Client: The target is a phage portal protein: MSALKAFLQPVMAGVTKEVIVSNRFKDEEGKAVPFVIKAITQKDNEKLARMSRKNVSVNGSPVEKLDNLLYTKRLVLACVQEPDFSNQEMCKYYGTEDPLDVPSQMLSIGEYNRLSEAILELNGMKDAEDKLEEAKNS

The starting antibody Fv is: VH: EVTLKESGPALVKPTQTLTLTCTFSGFSLDEPGVGVGWIRQPPGKALEWLANILPKDLKTYNPSLKNRLTISKDTSKNQVVLTMTNMDPVDTATYYCARRLGSSFRVWGQGTMVTVSS VL: DIQMTQSPSSLSASVGDRVTITCLASEDINNRLAWYQQKPGKAPKLLIYAARVLRSGVPSRFSGSGSGTDYTLTISSLQPEDFATYYCQQSRTISLTFGGGTKVEIK

Co-folded model of the target and the binder:
């Protein structure tokens, strides 16, 4: 009875972090403006993965596989609080009707990679990747 | 250092057009993610957003006032101009310009009081 | 337009008190919320953006919380310089809207 109550505490999303993605965006003091990123729940992540599947053929049979590029775009859009890539002003500025394309239009390869790495780290997804890389380098 | 300063008439008659100028320094409207907005505040009342101008001449207006508002920029003078037509005594307010960065107004001018009366 | 309902409209408090101000949005704004402080005769000053991120230089006694439609600004221990009017502002939509303000007065 009492032990069960300890587990009746749902995760509260809202952990955020500031990340310097680029020096191109400056504040009123001339300092780089950070992006604000947030952690998402496992429920949120499962939704992104479901929306990012594609059909491929394996031995003549249709199989659903994760579209890794689309999933990454959805993860970036979901985890960035500031700037708001879904804002119609942002879409209009970068010449796209699809918010998923705004980060690709806005950021260089290096900037995009720095943002993606920070998102993975905040959500605890980089630790498994780092351990795998460490095992490879042994 | 970023600064903004509002200028324009202190008194306007009903039905006249108000023209306000925001003169700024320490930044360019061509910088990514940077804009200038106008916000007003009637005496003793809440803030009301009027318009923004963003890079690439992107303009947005408060929908309830859009038919009366025009925002423009003069990059050579570091100025943003707001025009508001058909002024009425209810438009009496302090008018602010502010530097917008991302979703918020980070640096504000001191404001200019505009009174609309005959 | 998203309506922002701010409460209370005014409150009286003493130095050292914990002060809580709420802002209710008419629809989900997904943490697209800023808090401003305004002293008499002066322009507003940004305190918090993205619902809970403190602007550089803002004292840590200020904090933001909430999600969805319900947001809160908290001052953990009120100081003499905190007597002011506070406004929330949503930026979920192009049509930016402010709350009606909360005046914090000395008791």
């Amino acid at each position: 009875m009492s032990a069960l109550k300890a587990f009746l505490q749902p995760v509260m999303a809202g952990v955020t972090k500031e990340v310097i993605v680029s020096n191109r965006f400056k504040d009123e003091e001339g300092k780089a403006v950070p992006f604000v990123i947030k952690a998402i729940t496992q429920k949120d992540n499962e939704k992104l993965a479901r929306m990012s599947r594609k059909n491929v053929s394996v031995n003549g049979s249709p199989v659903e596989k994760l579209d890794n590029l689309l999933y990454t775009k959805r993860l970036v859009l979901a985890c960035v609080q500031e700037p708001d890539f879904s804002n119609q002003e942002m879409c209009k500025y970068y010449g796209t009707e699809d918010p998923l394309d705004v980060p690709s239009q806005m950021l260089s390869i290096g900037e995009y990679n720095r943002l993606s790495e920070a998102i993975l780290e905040l959500n605890g997804m980089k630790d498994a990747e780092d351990k795998l890389e460490e095992a490879k380098n042994s | 250092e970023v600064t903004l300063k509002e200028s324009g008439p202190a008194l306007v008659k009903p039905t006249q057009t108000l023209t306000l100028t925001c003169t700024f320094s320490g930044f360019s409207l061509d910088e990514p993610g940077v804009g200038v907005g106008w916000i007003r505040q009637p005496p003793g009342k809440a803030l009301e957003w009027l318009a923004n101008i963003l890079p690439k001449d992107l303009k947005t207006y408060n929908p309830s006032l859009k038919n009366r508002l025009t925002i423009s920029k003069d990059t050579s003078k570091n100025q943003v101009v707001l025009t508001m037509t058909n002024m009425d005594p209810v438009d009496t307010a302090t008018y602010y310009c502010a530097r917008r960065l991302g979703s918020s107004f980070r640096v504000w001018g001191q404001g200019t009081m505009v009174t609309v009366s005959s | 337009d998203i309506q922002m309902t701010q409460s209370p409209s005014s409150l009286s408090a003493s130095v050292g008190d914990r002060v809580t101000i709420t802002c209710l949005a008419s629809e989900d704004i997904n943490n697209r919320l800023a808090w401003y402080q305004q002293k008499p005769g002066k322009a507003p000053k940004l305190l918090i953006y993205a619902a809970r991120v403190l602007r550089s230089g803002v004292p840590s006694r200020f904090s933001g919380s909430g999600s969805g439609t319900d947001y809160t600004l908290t001052i953990s221990s009120l100081q003499p310089e905190d007597f002011a009017t506070y406004y929330c502002q949503q930026s979920r939509t192009i049509s930016l809207t402010f709350g009606g303000g909360t005046k914090v007065e000395i008791k």

Where do they meet?

Consultant: Heavy-chain CDR2 lies against a target helix bearing Glu89, Lys92 and Tyr93. Heavy-chain CDR3 and the light chain reach acidic target loops containing Asp27, Glu28, Glu82 and Asp84. Numbering is sequential along each chain. All structures and binding outcomes here come from computation, not measurement.

Client: What is the expected outcome of heavy-chain Pro32Tyr + Arg106Asn?

Consultant: Pro32 has no steady contact, while Arg106 rests against target Glu28. Predicted binding is greatly diminished, and no reliable pose emerges. Removing a positive charge beside Glu28 could matter, as could the tyrosine's bulk.

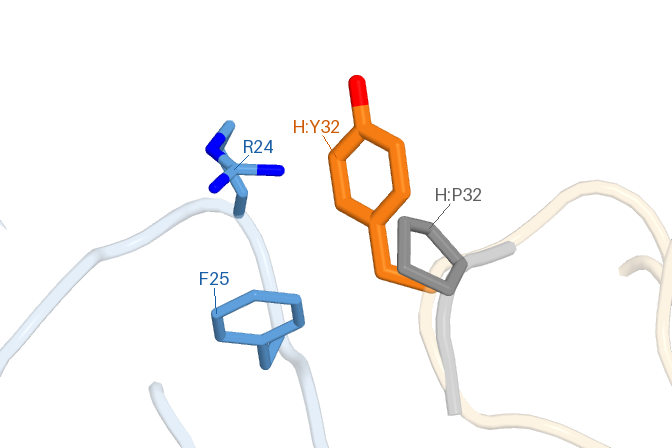
Heavy-chain Pro32Tyr, overlaid on the parent's pose near target Arg24 and Phe25, with the old side chain gray, the new one orange and target residues blue. Only one of the repeated predictions is pictured each time, with dashes for its possible hydrogen bonds; a bond that most other predictions lack is treated as absent in the text.

Client: Is heavy-chain Thr60Phe + light-chain Ile94Val likely to hurt the interaction?

Consultant: Thr60 hydrogen-bonds to target Glu89, and Ile94 touches target Gln88. The pair is predicted to help, so this mutant becomes the parent. Phe60 trades the hydrogen bond for packing against target Glu89 and Lys92, while Val94 touches both Gln88 and Glu89. Better coverage of the helix may explain the gain, though neither mutation is isolated.

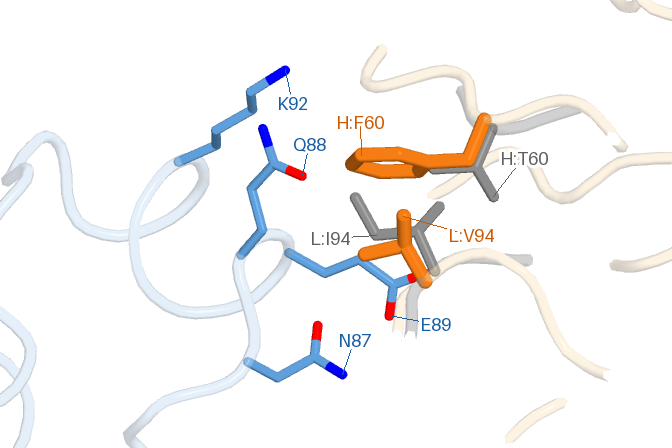
Heavy-chain Thr60Phe + light-chain Ile94Val beside target Asn87, Gln88, Glu89 and Lys92.

Client: Does heavy-chain Leu54Phe + light-chain Ser91Arg sacrifice binding strength?

Consultant: Leu54 sits against target Glu89, and Ser91 grazes target Asp84 and Asn87. Much of the predicted strength is sacrificed, with no dependable pose. Both replacements are larger, so crowding is plausible.

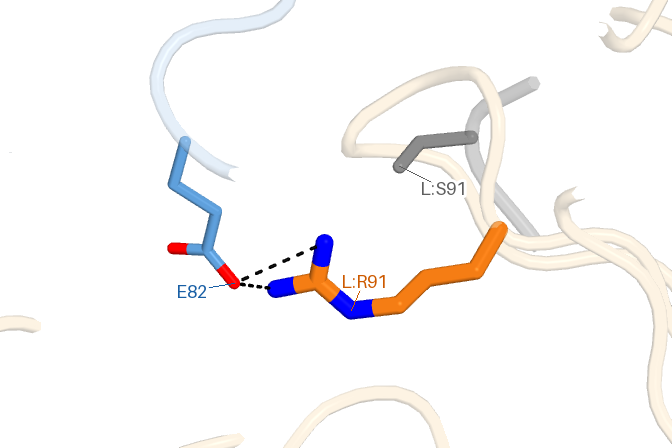
Light-chain Ser91Arg near target Glu82.

Client: Briefly: heavy-chain Asn52Arg + Ser103Phe and binding?

Consultant: Asn52 skims target Glu89, while Ser103 hydrogen-bonds to target Glu82 through both backbone and side chain. The pair severely impairs modelled binding and leaves the pose uncertain. Phenylalanine cannot replace the hydroxyl's hydrogen bond, and either new side chain may lack room.

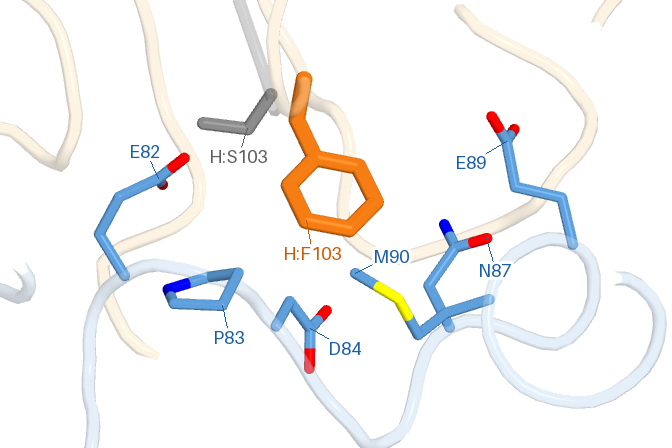
Heavy-chain Ser103Phe among target Glu82, Pro83, Asp84 and Glu89.

Client: What should I expect from light-chain Tyr49Trp + Ser56Gly?

Consultant: In this parent, framework Tyr49 leans on target Glu82, and Ser56 just reaches target Lys31. Expect diminished binding. The new contacts are unresolved, but tryptophan may fit poorly, or glycine may loosen the loop.

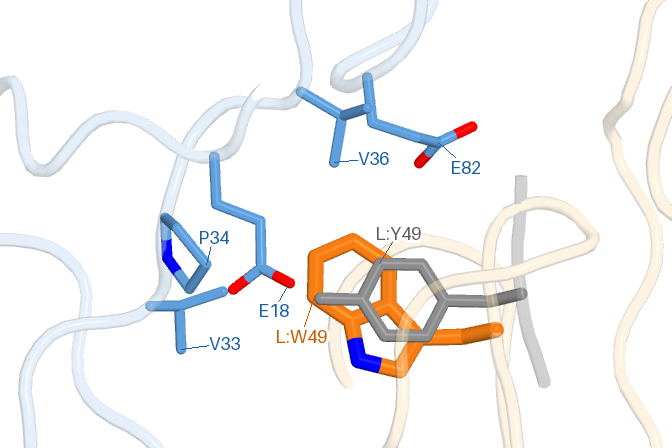
Light-chain Tyr49Trp near target Glu18, Val33, Val36 and Glu82.

Client: Would heavy-chain Pro55Gly + light-chain Arg52Asn hurt the interaction?

Consultant: Pro55 lies against target Tyr93, and Arg52 brushes target Thr16. The prediction is that it hurts badly, with no convincing pose. Added loop flexibility or less positive charge facing an acidic site could be responsible.

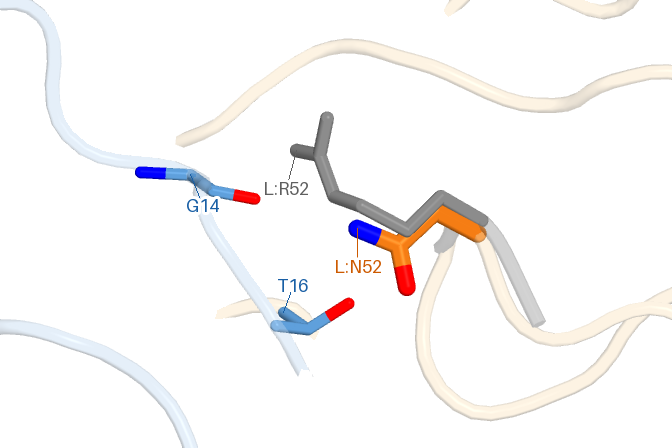
Light-chain Arg52Asn, overlaid on the parent's pose near target Gly14 and Thr16.

Client: Does heavy-chain Gly102Phe cost binding strength?

Consultant: Gly102, in CDR3, makes only glancing contact with target Glu82. Predicted strength improves greatly, and this mutant becomes the parent. The ring nestles among target Phe25, Val33, Glu82, Pro83 and Met90, apparently filling a largely hydrophobic pocket that glycine leaves empty. Heavy-chain Arg106 also gains a salt bridge to target Glu28.

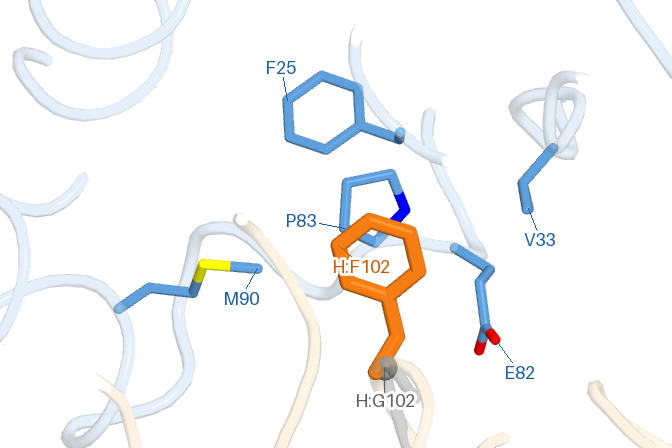
Heavy-chain Gly102Phe among target Phe25, Val33, Glu82, Pro83 and Met90.

Client: In short: heavy-chain Gly33Gln + light-chain Val94Ser and binding?

Consultant: Gly33 grazes target Phe25, and Val94 contacts target Gln88 and Glu89. There is little computed effect, so the parent stays. Gln33 reaches target Phe25, Met90 and Met106 and hydrogen-bonds to target Tyr94, while Ser94 hydrogen-bonds to Gln88. Heavy-chain Phe102 loses touch with Met90. The cost of burying polar groups may cancel the added contacts.

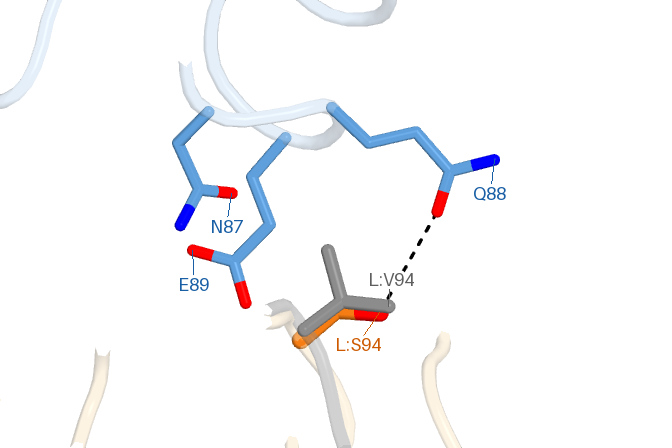
Light-chain Val94Ser beside target Asn87, Gln88 and Glu89.

Client: What is the expected outcome of heavy-chain Phe102Leu?

Consultant: Phe102 occupies the pocket around target Phe25, Val33 and Pro83. Predicted binding falls sharply, and the pose becomes unreliable. Hydrophobicity alone seems insufficient: the pocket probably needs the ring's size and flat shape.

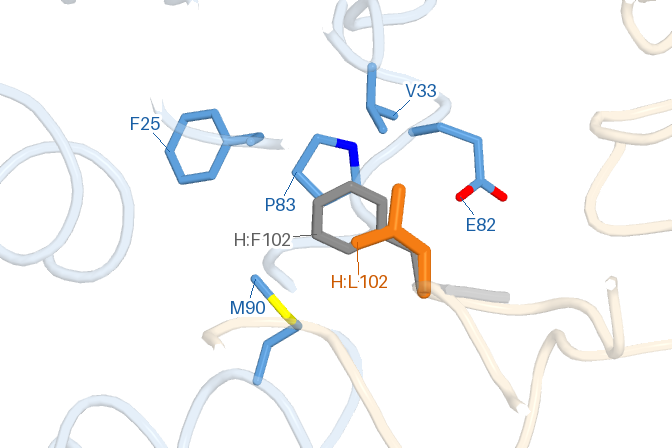
Heavy-chain Phe102Leu among target Phe25, Val33, Glu82, Pro83 and Met90.

Client: Is light-chain Arg32Gln + Arg55Gln likely to harm the interaction?

Consultant: Arg32 forms a salt bridge with target Asp84 and hydrogen-bonds to the target backbone at Val80 and Gln81. Arg55 pairs with target Glu28. The predicted harm is large. Gln32 keeps the Gln81 bond and Gln55 hydrogen-bonds to Glu28, but both salt bridges disappear, as does the one from heavy-chain Arg106 to Glu28. Lost charge pairing is the likely cause.

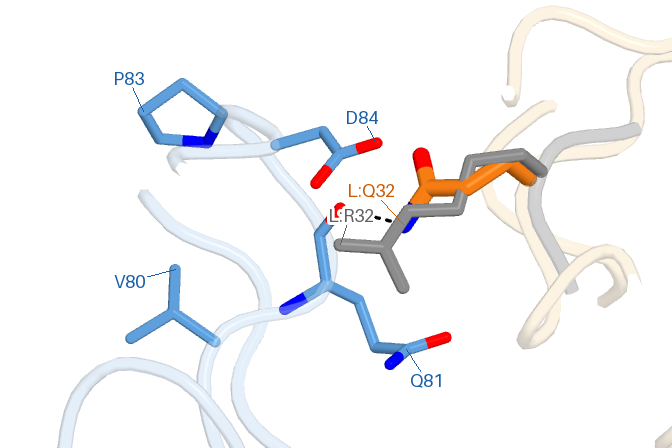
Light-chain Arg32Gln beside target Val80, Gln81, Pro83 and Asp84.

Client: Does heavy-chain Pro32Ser + Pro55Gly sacrifice strength?

Consultant: In this parent, Pro32 touches target Phe25, and Pro55 touches target Tyr93. Modelled strength is roughly preserved, and the parent stays. Ser32 still meets Phe25, while Gly55 hardly reaches Tyr93. Neither proline seems essential. That casts suspicion on light-chain Arg52Asn in the earlier pairing with Pro55Gly, although the parents differ.

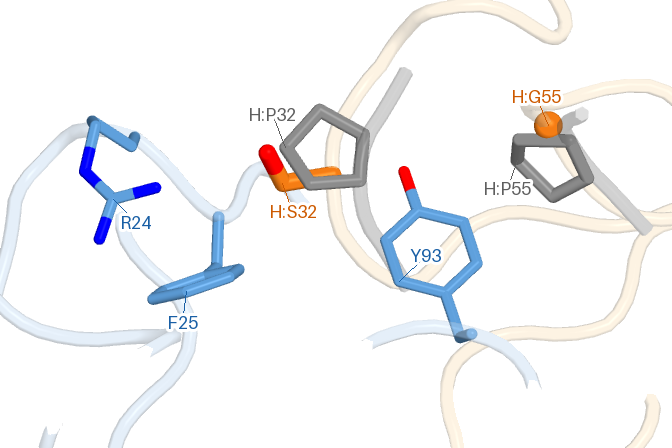
Heavy-chain Pro32Ser + Pro55Gly with target Arg24, Phe25 and Tyr93.

Client: Briefly: light-chain Arg32Gln alone and binding?

Consultant: Arg32 again starts out holding target Asp84 and the nearby backbone. Essentially no effect is predicted, so the parent is kept. Gln32 retains the bond to target Gln81, and light-chain Arg92 picks up a salt bridge to Asp84, perhaps compensating. The double glutamine mutant's loss therefore points to light-chain Arg55Gln, alone or in combination.

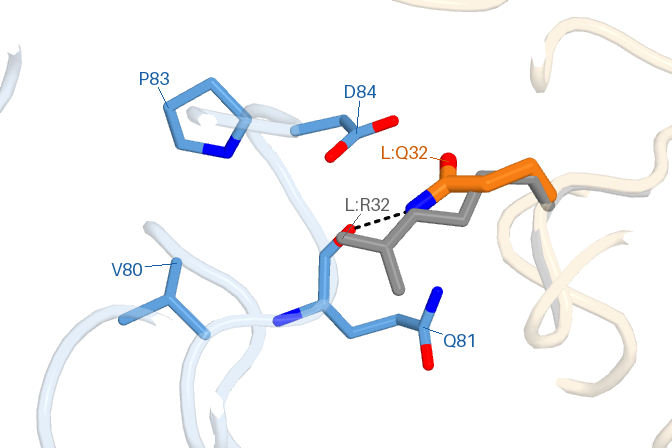
Light-chain Arg32Gln near target Val80, Gln81, Pro83 and Asp84.

Client: What should I expect from light-chain Asn30Asp + Val94Ser?

Consultant: Asn30 hydrogen-bonds to target Lys38, and Val94 rests on target Gln88 and Glu89. Expect about the same binding, with no change of parent. Asp30 forms a salt bridge with Lys38, and Ser94 keeps the Glu89 contact. The two effects may be small or may offset each other.

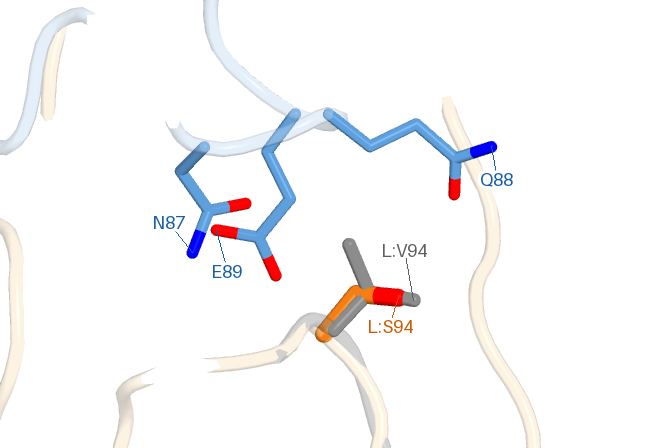
Light-chain Val94Ser near target Asn87, Gln88 and Glu89.

Client: Would heavy-chain Gly35Ile + light-chain Thr93Gln hurt the interaction?

Consultant: Gly35 has no consistent contact, and Thr93 only brushes target Asn87. The pair is predicted to help and is carried forward. Ile35 scarcely reaches target Glu89, and Gln93 still just brushes Asn87, so their own contacts don't explain the gain. Heavy-chain Asn52 gains a hydrogen bond to Glu89, suggesting an indirect effect.

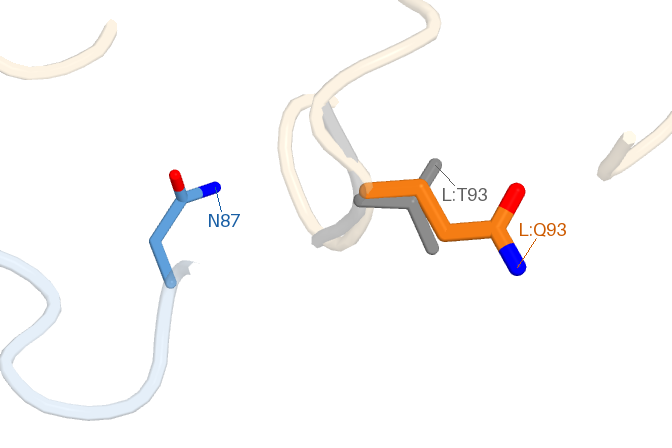
Light-chain Thr93Gln beside target Asn87.

Client: Which design is best overall?

Consultant: That mutant, with predicted binding far better than the start. It carries heavy-chain Gly35Ile + Thr60Phe + Gly102Phe and light-chain Thr93Gln + Ile94Val: VH: EVTLKESGPALVKPTQTLTLTCTFSGFSLDEPGVIVGWIRQPPGKALEWLANILPKDLKFYNPSLKNRLTISKDTSKNQVVLTMTNMDPVDTATYYCARRLFSSFRVWGQGTMVTVSS VL: DIQMTQSPSSLSASVGDRVTITCLASEDINNRLAWYQQKPGKAPKLLIYAARVLRSGVPSRFSGSGSGTDYTLTISSLQPEDFATYYCQQSRQVSLTFGGGTKVEIK

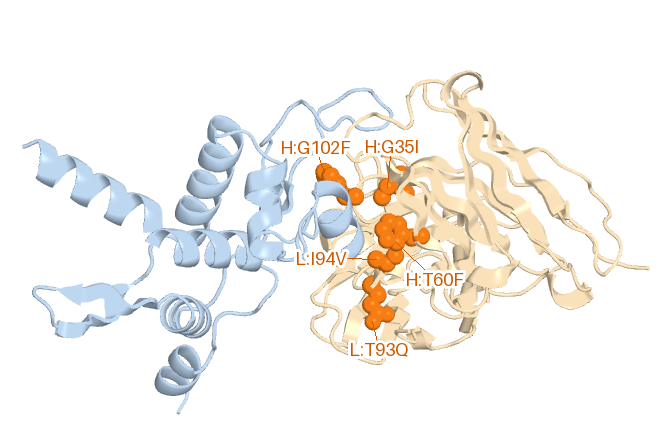
The final complex, with the target pale blue, the binder pale orange and side chains that differ from the start as orange spheres.

Client: What does this target want from a binder?

Consultant: Most clearly, the predictions favor phenylalanine at heavy-chain 102, against target Phe25, Val33 and Pro83. They also favor partners for the target's acids: light-chain Arg55 and heavy-chain Arg106 for Glu28, and the small hydrogen-bonding heavy-chain Ser103 for Glu82, though that evidence comes from paired mutations. Heavy-chain Arg100 pairs with target Glu89 but is never varied. Heavy-chain Phe60 with light-chain Val94 suits the target helix, and heavy-chain Ile35 with light-chain Gln93 helps as a pair.

The predictions argue against glycine or leucine at heavy-chain 102, removing positive charge near target Glu28, and bulky pairs at heavy-chain 52 and 103 or at heavy-chain 54 and light-chain 91. Light-chain Tyr49 and Arg52 are safer kept, while light-chain 30, 32 and 94 tolerate the polar replacements described.